# Side-chain swaps in an antibody against a DUF4258 domain-containing protein

Target, a DUF4258 domain-containing protein: MTWEEIKLQVSNEAKQLLEERHILEDEVRQVIHHAETEGEKLYLPDENRYLAKLGIGKATFYVEYSIEDGNYIVRSAYAHKAEIKG

Starting antibody Fv, numbered sequentially along each chain: VH: EVQLVESGGGLVQPGGSLRLSCAASGYTFDVYFDNWVRQAPGKGLEWVGRILSVLDIKQYSGKFKGRFTISADTSKNTAYLQMNSLRAEDTAVYYCARAKFDIFSGLEVWGQGTLVTVSS VL: DIQMTQSPSSLSASVGDRVTITCRSSQSLLYSGGKNALEWYQQKPGKAPKLLIYKASTLESGVPSRFSGSGSGTDFTLTISSLQPEDFATYYCFQTYNGRSTFGQGTKVEIK

Predicted starting complex, target first:
């Protein structure tokens, strides 16, 4: 499975948040794909959600998501320009 | 370079409330968790909870969910612990500790702690 | 919550001794990438804890190389290869596997 094959569900609220924060849906797919293939995700038991990050280009992207019926529901995302080492 | 300073501790009666503050100064991580950890006199460390302020994600030990609330004001670089319905067993030194966001990162920066005494 | 059990609760040792402290979790702390969500902290009386080791075996910057961590899954060990006077303290393991972290009960290392 490639990151392009990640099935996102993005509500109108989430879509607006991504646009306001200059985050592309493809960046969200890459973060989720990395989290699911490498297992590098934090489980949030009260909400049954996951939190993950990935460096893409000059920024680190943070995504909060949940999983329903093979679809990945975008709950929130944040991007920060930083250099990632080690 | 990052310094954390807790404040707001003191003597309070059972059933009372207190709000602790954790003010950060100096260079800070881009994305971070602020944690609260307490230690009753002569006892071990106990994790209370944490907040990831940029996403407003809060997590609590099951023991404290419902009585204690964690919040933050990123414009003041300050995290808060609101403690309600205080009991004698809540008497402890309360520490704040900051970790950068990384699944495997530790509590790298600690404050010196603030004492909360719950006594009639 | 994941329970963390340390052994021993206390020990007495002399300067130069090799000291070993164990920590057991009630469930695996191992992520699929081969990393463990386990940390070790040192605390001296009246002071805040200090991070020694994270990811079970990675030394925090500035921590002396006489400290080492090992183990995976549910069983973890902190070793001090040659105990120094400044190492007399209480040591805690700490799990960060999911959204609710837990400390072990601590191990006090005292001068014999």
């Amino acid at each position: 499975m490639t990151w392009e094959e990640i099935k996102l569900q993005v509500s109108n609220e989430a879509k607006q948040l991504l646009e306001e924060r200059h985050i592309l849906e493809d960046e969200v797919r890459q973060v989720i794909h990395h989290a699911e293939t490498e297992g590098e995700k934090l489980y949030l038991p009260d909400e049954n959600r996951y939190l993950a990050k990935l460096g893409i280009g000059k920024a680190t992207f943070y995504v909060e998501y949940s999983i329903e019926d093979g679809n990945y529901i975008v709950r929130s995302a944040y991007a920060h320009k930083a250099e990632i080492k080690g | 370079e990052v310094q954390l300073v807790e404040s707001g501790g003191g003597l309070v009666q059972p059933g009372g409330s207190l709000r602790l503050s954790c003010a950060a100064s100096g260079y800070t991580f881009d994305v971070y968790f602020d944690n609260w950890v307490r230690q009753a006199p002569g006892k071990g460390l106990e994790w209370v909870g944490r907040i990831l302020s940029v996403l407003d994600i809060k997590q609590y030990s099951g023991k404290f969910k419902g009585r204690f609330t964690i919040s933050a004001d990123t414009s003041k670089n300050t995290a808060y612990l609101q403690m309600n319905s205080l009991r004698a067993e809540d008497t402890a030194v309360y520490y704040c500790a900051r970790a950068k966001f990384d699944i495997f990162s530790g509590l790298e920066v600690w404050g010196q702690g603030t004492l909360v005494t719950v006594s009639s | 919550d994941i329970q963390m059990t340390q052994s021993p609760s206390s020990l007495s040792a002399s300067v130069g001794d090799r000291v070993t402290i164990t920590c057991r979790s009630s469930q695996s702390l191992l992520y699929s990438g081969g990393k463990n969500a386990l940390e070790w902290y040192q605390q001296k009386p009246g002071k805040a804890p200090k991070l020694l080791i994270y990811k079970a075996s990675t030394l925090e910057s500035g921590v002396p190389s006489r400290f080492s961590g090992s183990g995976s899954g549910t069983d973890f060990t902190l070793t001090i290869s040659s105990l120094q006077p400044e190492d007399f303290a209480t040591y805690y393991c700490f799990q960060t596997y999911n959204g609710r972290s837990t400390f072990g009960q601590g191990t006090k290392v005292e001068i014999k």

All structures and binding outcomes here are computer predictions, not measurements.

## 1. VH F33L+L55V+I57S

Problem: VH Phe33 rests on target Leu42, VH Leu55 on target Ala77 and Tyr78, and VH Ile57 on target Leu44, Leu51 and Glu64. Should we expect F33L+L55V+I57S to boost binding?

Solution: No, expect a steep decline. The variant has no reliable pose, so the starting design remains the parent, the best so far. Shrinking three hydrophobic side chains probably sacrifices packing, though no single swap can be blamed.

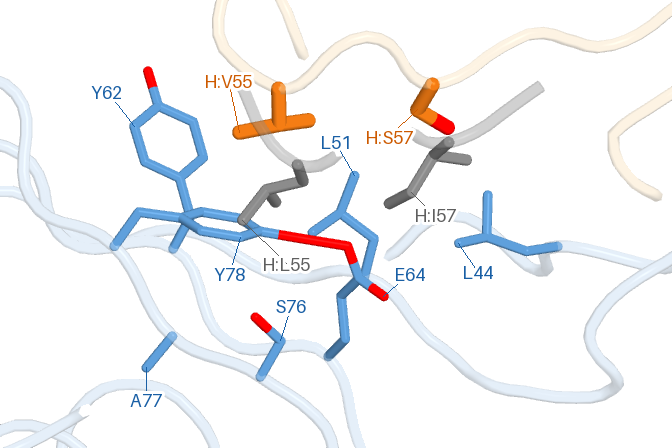
VH L55V+I57S near target Leu44, Leu51 and Tyr78, with old side chains gray, new ones orange and target residues blue. Each close-up shows one of several predicted models, with close polar atoms joined by dashes; the text follows the consensus of the predictions, so the two can differ.

## 2. VH R50H + VL S32I+G99P

Problem: VH Arg50 grazes target Leu42, while VL Ser32 and the VL Gly99 backbone hydrogen-bond to the target backbone at Glu38 and Tyr43, respectively. Is R50H+S32I+G99P a gain or a loss?

Solution: A large predicted loss, with no dependable binding pose. Isoleucine lacks serine's hydroxyl and proline lacks a backbone NH, so broken hydrogen bonds are plausible, but the swaps' effects cannot be separated.

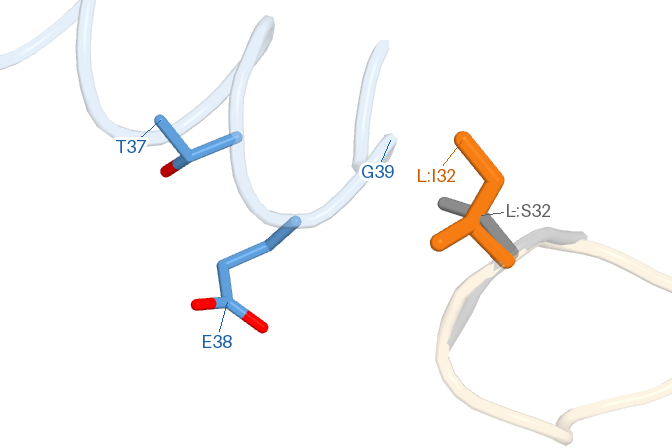
VL S32I, laid onto the parent's pose, near target Thr37, Glu38 and Gly39.

## 3. VL K35Y

Problem: VL Lys35 forms a salt bridge with target Glu40. What is K35Y likely to do to binding?

Solution: It is predicted to diminish it. The tyrosine finds no lasting contact. VH Leu55 gains target Tyr62, while VH Val54 loses target Tyr78. Removing the charge pair is the likely cost.

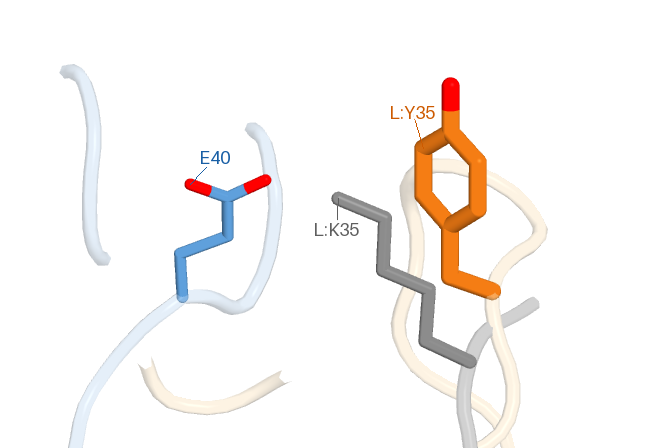
VL K35Y with target Glu40.

## 4. VL N98R

Problem: VL Asn98 only brushes target Leu42 and Tyr43. Is N98R affinity-enhancing, affinity-reducing or affinity-neutral?

Solution: Strongly affinity-reducing, by prediction. The antibody cannot be placed with confidence. A long, charged side chain may fit poorly here, though there are no contacts to confirm it.

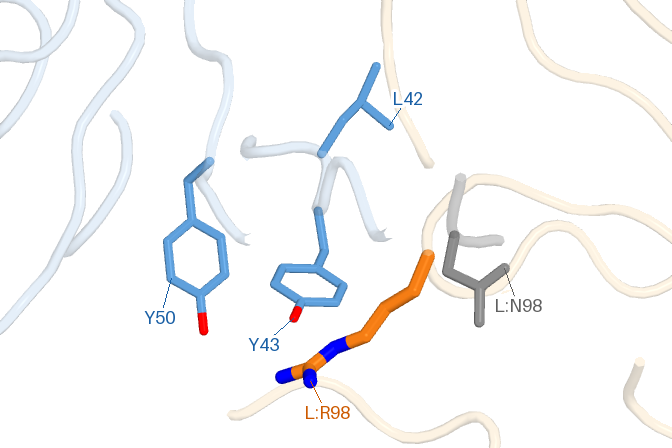
VL N98R with target Leu42, Tyr43 and Tyr50.

## 5. VL N98F

Problem: The parent still has VL Asn98 skimming target Leu42 and Tyr43. Does N98F strengthen or weaken the complex?

Solution: It weakens the modelled complex. The ring lies against target Tyr43, and the pose shifts. VH Leu55 and Gln59 gain contacts, but VH Asp30 loses target His80 and VH Val54 loses target Tyr78. In this parent, the shift may cost more than the ring contributes.

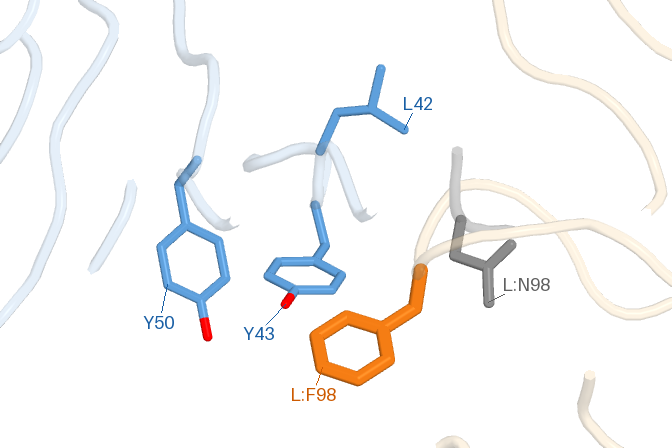
VL N98F with target Leu42, Tyr43 and Tyr50.

## 6. VH L55Y

Problem: VH Leu55, in CDR-H2, sits against target Ala77 and Tyr78. Should we expect L55Y to boost binding?

Solution: No, expect a sharp decline. No trustworthy pose emerges. Tyrosine's rigid ring may be too bulky for a space that accommodates leucine.

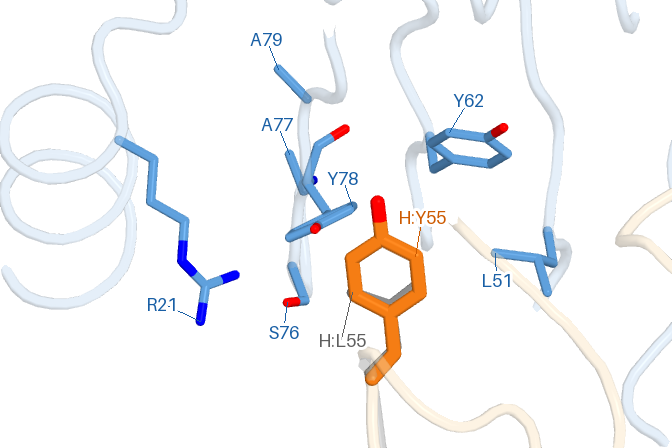
VH L55Y, laid onto the parent's pose, near target Ser76, Ala77 and Tyr78.

## 7. VH D30Y

Problem: VH Asp30, in CDR-H1, lies against target His80 and hydrogen-bonds to it. Would you call D30Y a gain or a loss?

Solution: A predicted gain, and this variant becomes the parent. The tyrosine only grazes target His80. VH Leu52 now meets target Leu51, while VH Lys65 loses its salt bridge to target Asp46. The added hydrophobic packing may help, but the contacts do not clearly explain the gain.

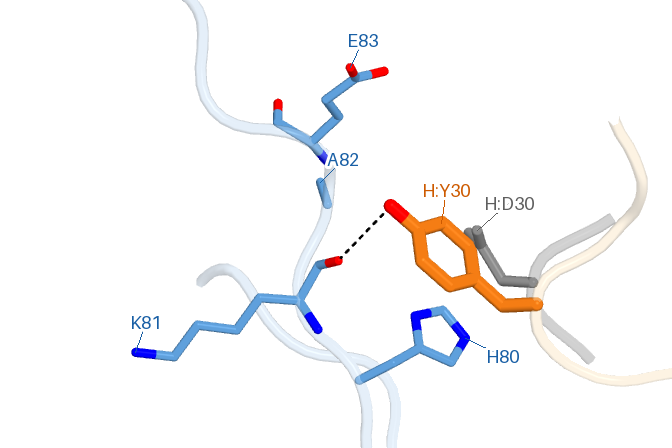
VH D30Y with target His80 through Glu83.

## 8. VH V31I+R50L+D102F

Problem: VH Val31 nestles against target Tyr62, Tyr78 and His80. VH Arg50 brushes target Leu42, and VH Asp102 forms a salt bridge with target Lys53. What is V31I+R50L+D102F likely to do to binding?

Solution: Diminish it, according to the prediction. The isoleucine keeps valine's partners, the leucine has no stable contact, and the phenylalanine trades the salt bridge for packing against target Lys41 and Leu42. VH Gln59 and Phe104 gain contacts, while VH Leu52 and Leu55 lose some. The missing charge pair may matter, but it is not tested alone.

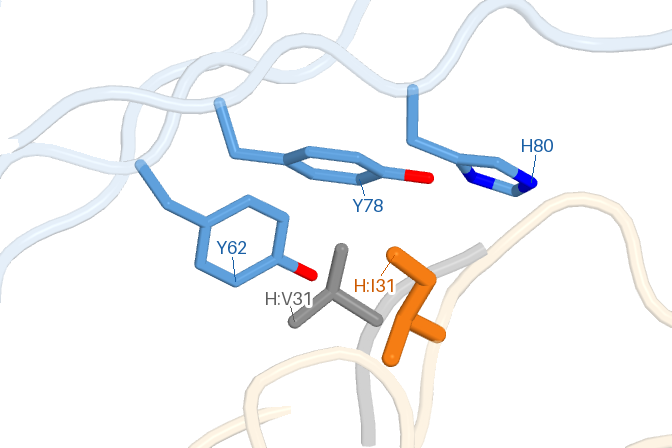
VH V31I, with the parent laid onto the variant's pose, near target Tyr62, Tyr78 and His80.

## 9. VH F29D

Problem: VH Phe29, in CDR-H1, makes no consistent target contact. How would you categorise F29D: affinity-enhancing, reducing or neutral?

Solution: Affinity-enhancing in the model, giving a new parent. The aspartate hydrogen-bonds to target His80 and the backbone of target Glu83, and rests against target Ala82. A short polar side chain seems to engage a stretch that phenylalanine leaves unused.

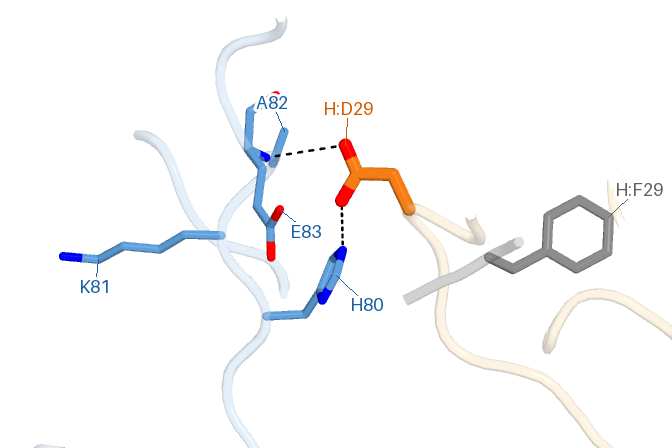
VH F29D, with the parent laid onto the variant's pose, near target His80, Ala82 and Glu83.

## 10. VL G33N

Problem: VL Gly33, in CDR-L1, has no regular partner on the target. Does G33N strengthen or weaken the complex?

Solution: Neither, as predicted binding stays about level, and the parent keeps glycine. The asparagine hydrogen-bonds to target Glu40, but that bond may only repay the cost of displacing water.

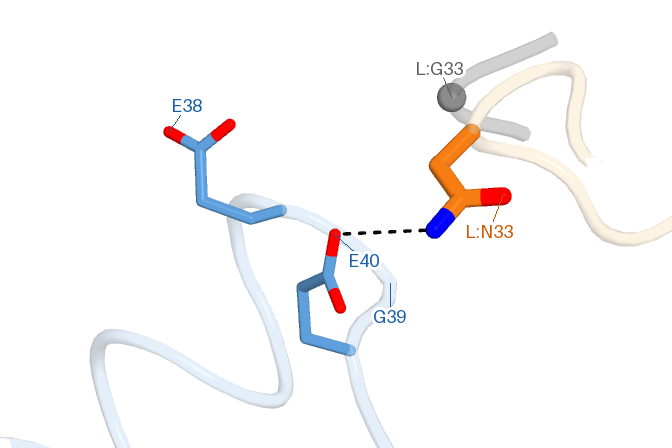
VL G33N with target Glu38, Gly39 and Glu40.

## 11. VH I57Y

Problem: VH Ile57, in CDR-H2, fits against target Leu44, Leu51 and Glu64. Should we expect I57Y to boost binding?

Solution: No, expect a large decline. The tyrosine keeps both target leucines but loses target Glu64. VH Leu52 also parts from target Leu51, and VL Gly99 loses its backbone hydrogen bond to target Tyr43. The larger ring probably disturbs the surrounding fit.

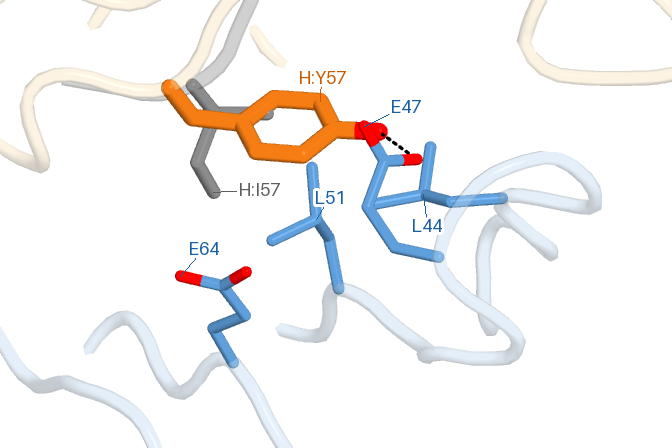
VH I57Y with target Leu44, Leu51 and Glu64.

## 12. VL R100Q

Problem: VL Arg100, in CDR-L3, forms a salt bridge with target Asp46. In your view, is R100Q a gain or a loss?

Solution: A heavy predicted loss. The glutamine merely skims target Pro45, and the backbone bond between VL Gly99 and target Tyr43 disappears. VH Lys65 pairs with target Asp46 instead, and VH Phe101 reaches target Leu42, but these apparently cannot replace arginine's charge and reach.

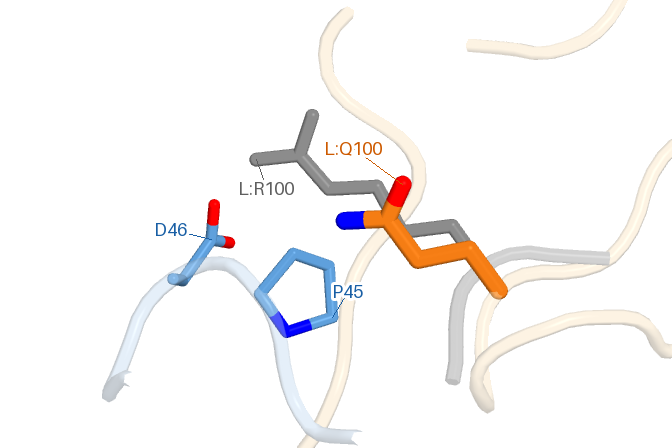
VL R100Q with target Pro45 and Asp46.

## 13. VH F104V+G106P + VL N98V

Problem: VH Phe104 and Gly106, in CDR-H3, have no persistent target contacts, and VL Asn98 lightly touches target Leu42 and Tyr43. What is F104V+G106P+N98V likely to do to binding?

Solution: It is predicted to enhance it, and all three swaps enter the parent. Neither new VH residue engages the target steadily, and VL Val98 only brushes target Tyr43 and Pro45. VL Ser32 gains a hydrogen bond to target Glu40. The benefit may be indirect, perhaps through loop shape or stiffness, and cannot be assigned to one swap.

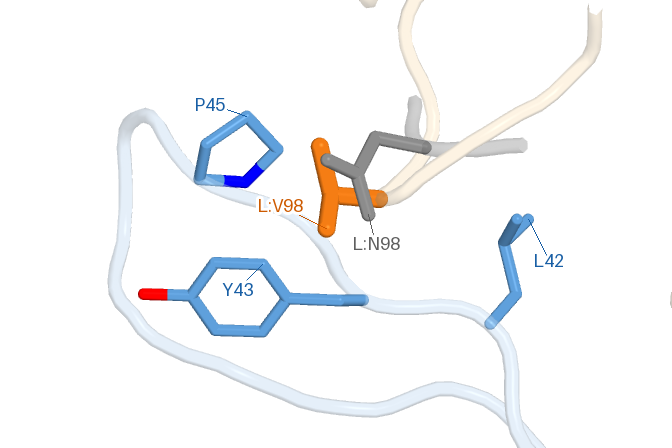
VL N98V with target Leu42, Tyr43 and Pro45.

## 14. VL V98F

Problem: VL Val98 makes glancing contact with target Tyr43 and Pro45. Is V98F affinity-enhancing, reducing or neutral?

Solution: Roughly neutral for computed affinity, so valine stays. The ring makes no sustained target contact. Phenylalanine here is a predicted loss in variant 5, so its effect seems to depend on the surrounding design and the residue it replaces.

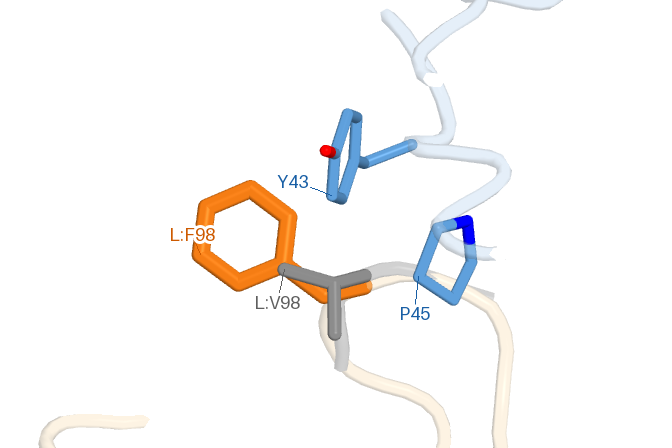
VL V98F with target Tyr43 and Pro45.

## 15. VH Q59R

Problem: VH Gln59, in CDR-H2, leans on target Leu44. Does Q59R strengthen or weaken the complex?

Solution: It greatly weakens the predicted complex. The arginine keeps that contact and adds a salt bridge to target Glu47. Target Leu42 gains VH Ile103 but loses VH Phe33, and VL Ser32 loses its bond to the target Glu38 backbone. These disruptions plausibly outweigh the new charge pair.

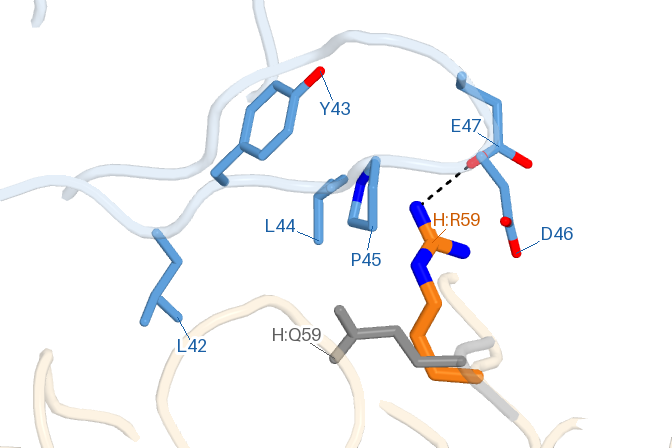
VH Q59R with target Leu42, Leu44 and Glu47.

## The resulting design

The best design is variant 13, which carries VH F29D+D30Y+F104V+G106P and VL N98V. It is predicted to bind far better than the start, with a confidently modelled interface.

Its sequence: VH: EVQLVESGGGLVQPGGSLRLSCAASGYTDYVYFDNWVRQAPGKGLEWVGRILSVLDIKQYSGKFKGRFTISADTSKNTAYLQMNSLRAEDTAVYYCARAKFDIVSPLEVWGQGTLVTVSS VL: DIQMTQSPSSLSASVGDRVTITCRSSQSLLYSGGKNALEWYQQKPGKAPKLLIYKASTLESGVPSRFSGSGSGTDFTLTISSLQPEDFATYYCFQTYVGRSTFGQGTKVEIK

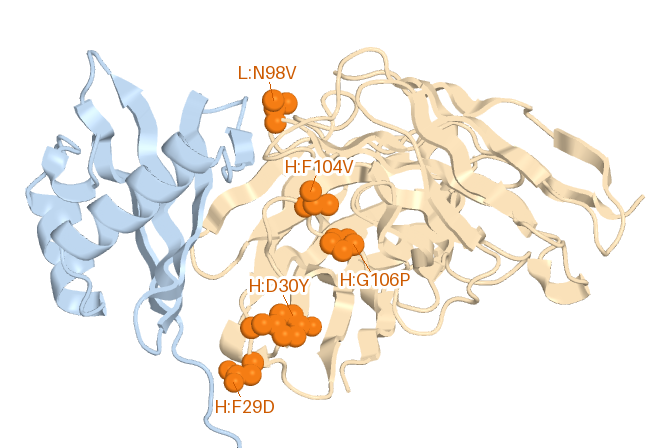
The whole final complex, with the target pale blue, the antibody pale orange and side chains that differ from the start as orange spheres.

## What this target wants from a binder

The predictions favor a hydrophobic center. VH Val31, Val54 and Leu55 gather around target Tyr78, while VH Phe33, Leu52, Ile57 and Phe101 together cover target Leu42, Leu44, Leu51 and Tyr62. Medium-sized aliphatic side chains appear to suit VH 55 and 57, with neutral glutamine nearby at VH 59.

Around that center, they favor complementary charges: VH Asp102 with target Lys53, VL Lys35 with target Glu40, and VL Arg100 with target Asp46. Small hydrogen-bonding residues complete the rim, with VH Asp29 at target His80 and Glu83, and VL Ser32 at target Glu38 and Glu40. They also favor VH Tyr30 and, as a set, VH Val104, VH Pro106 and VL Val98, despite little direct contact.

The predictions argue against tyrosine at VH 55 or 57, shrinking VH 33, 55 and 57 together, arginine at VH 59 or VL 98, and giving up the positive charge at VL 35 or 100. An added contact alone is no assurance of better predicted binding, especially when it unsettles existing ones.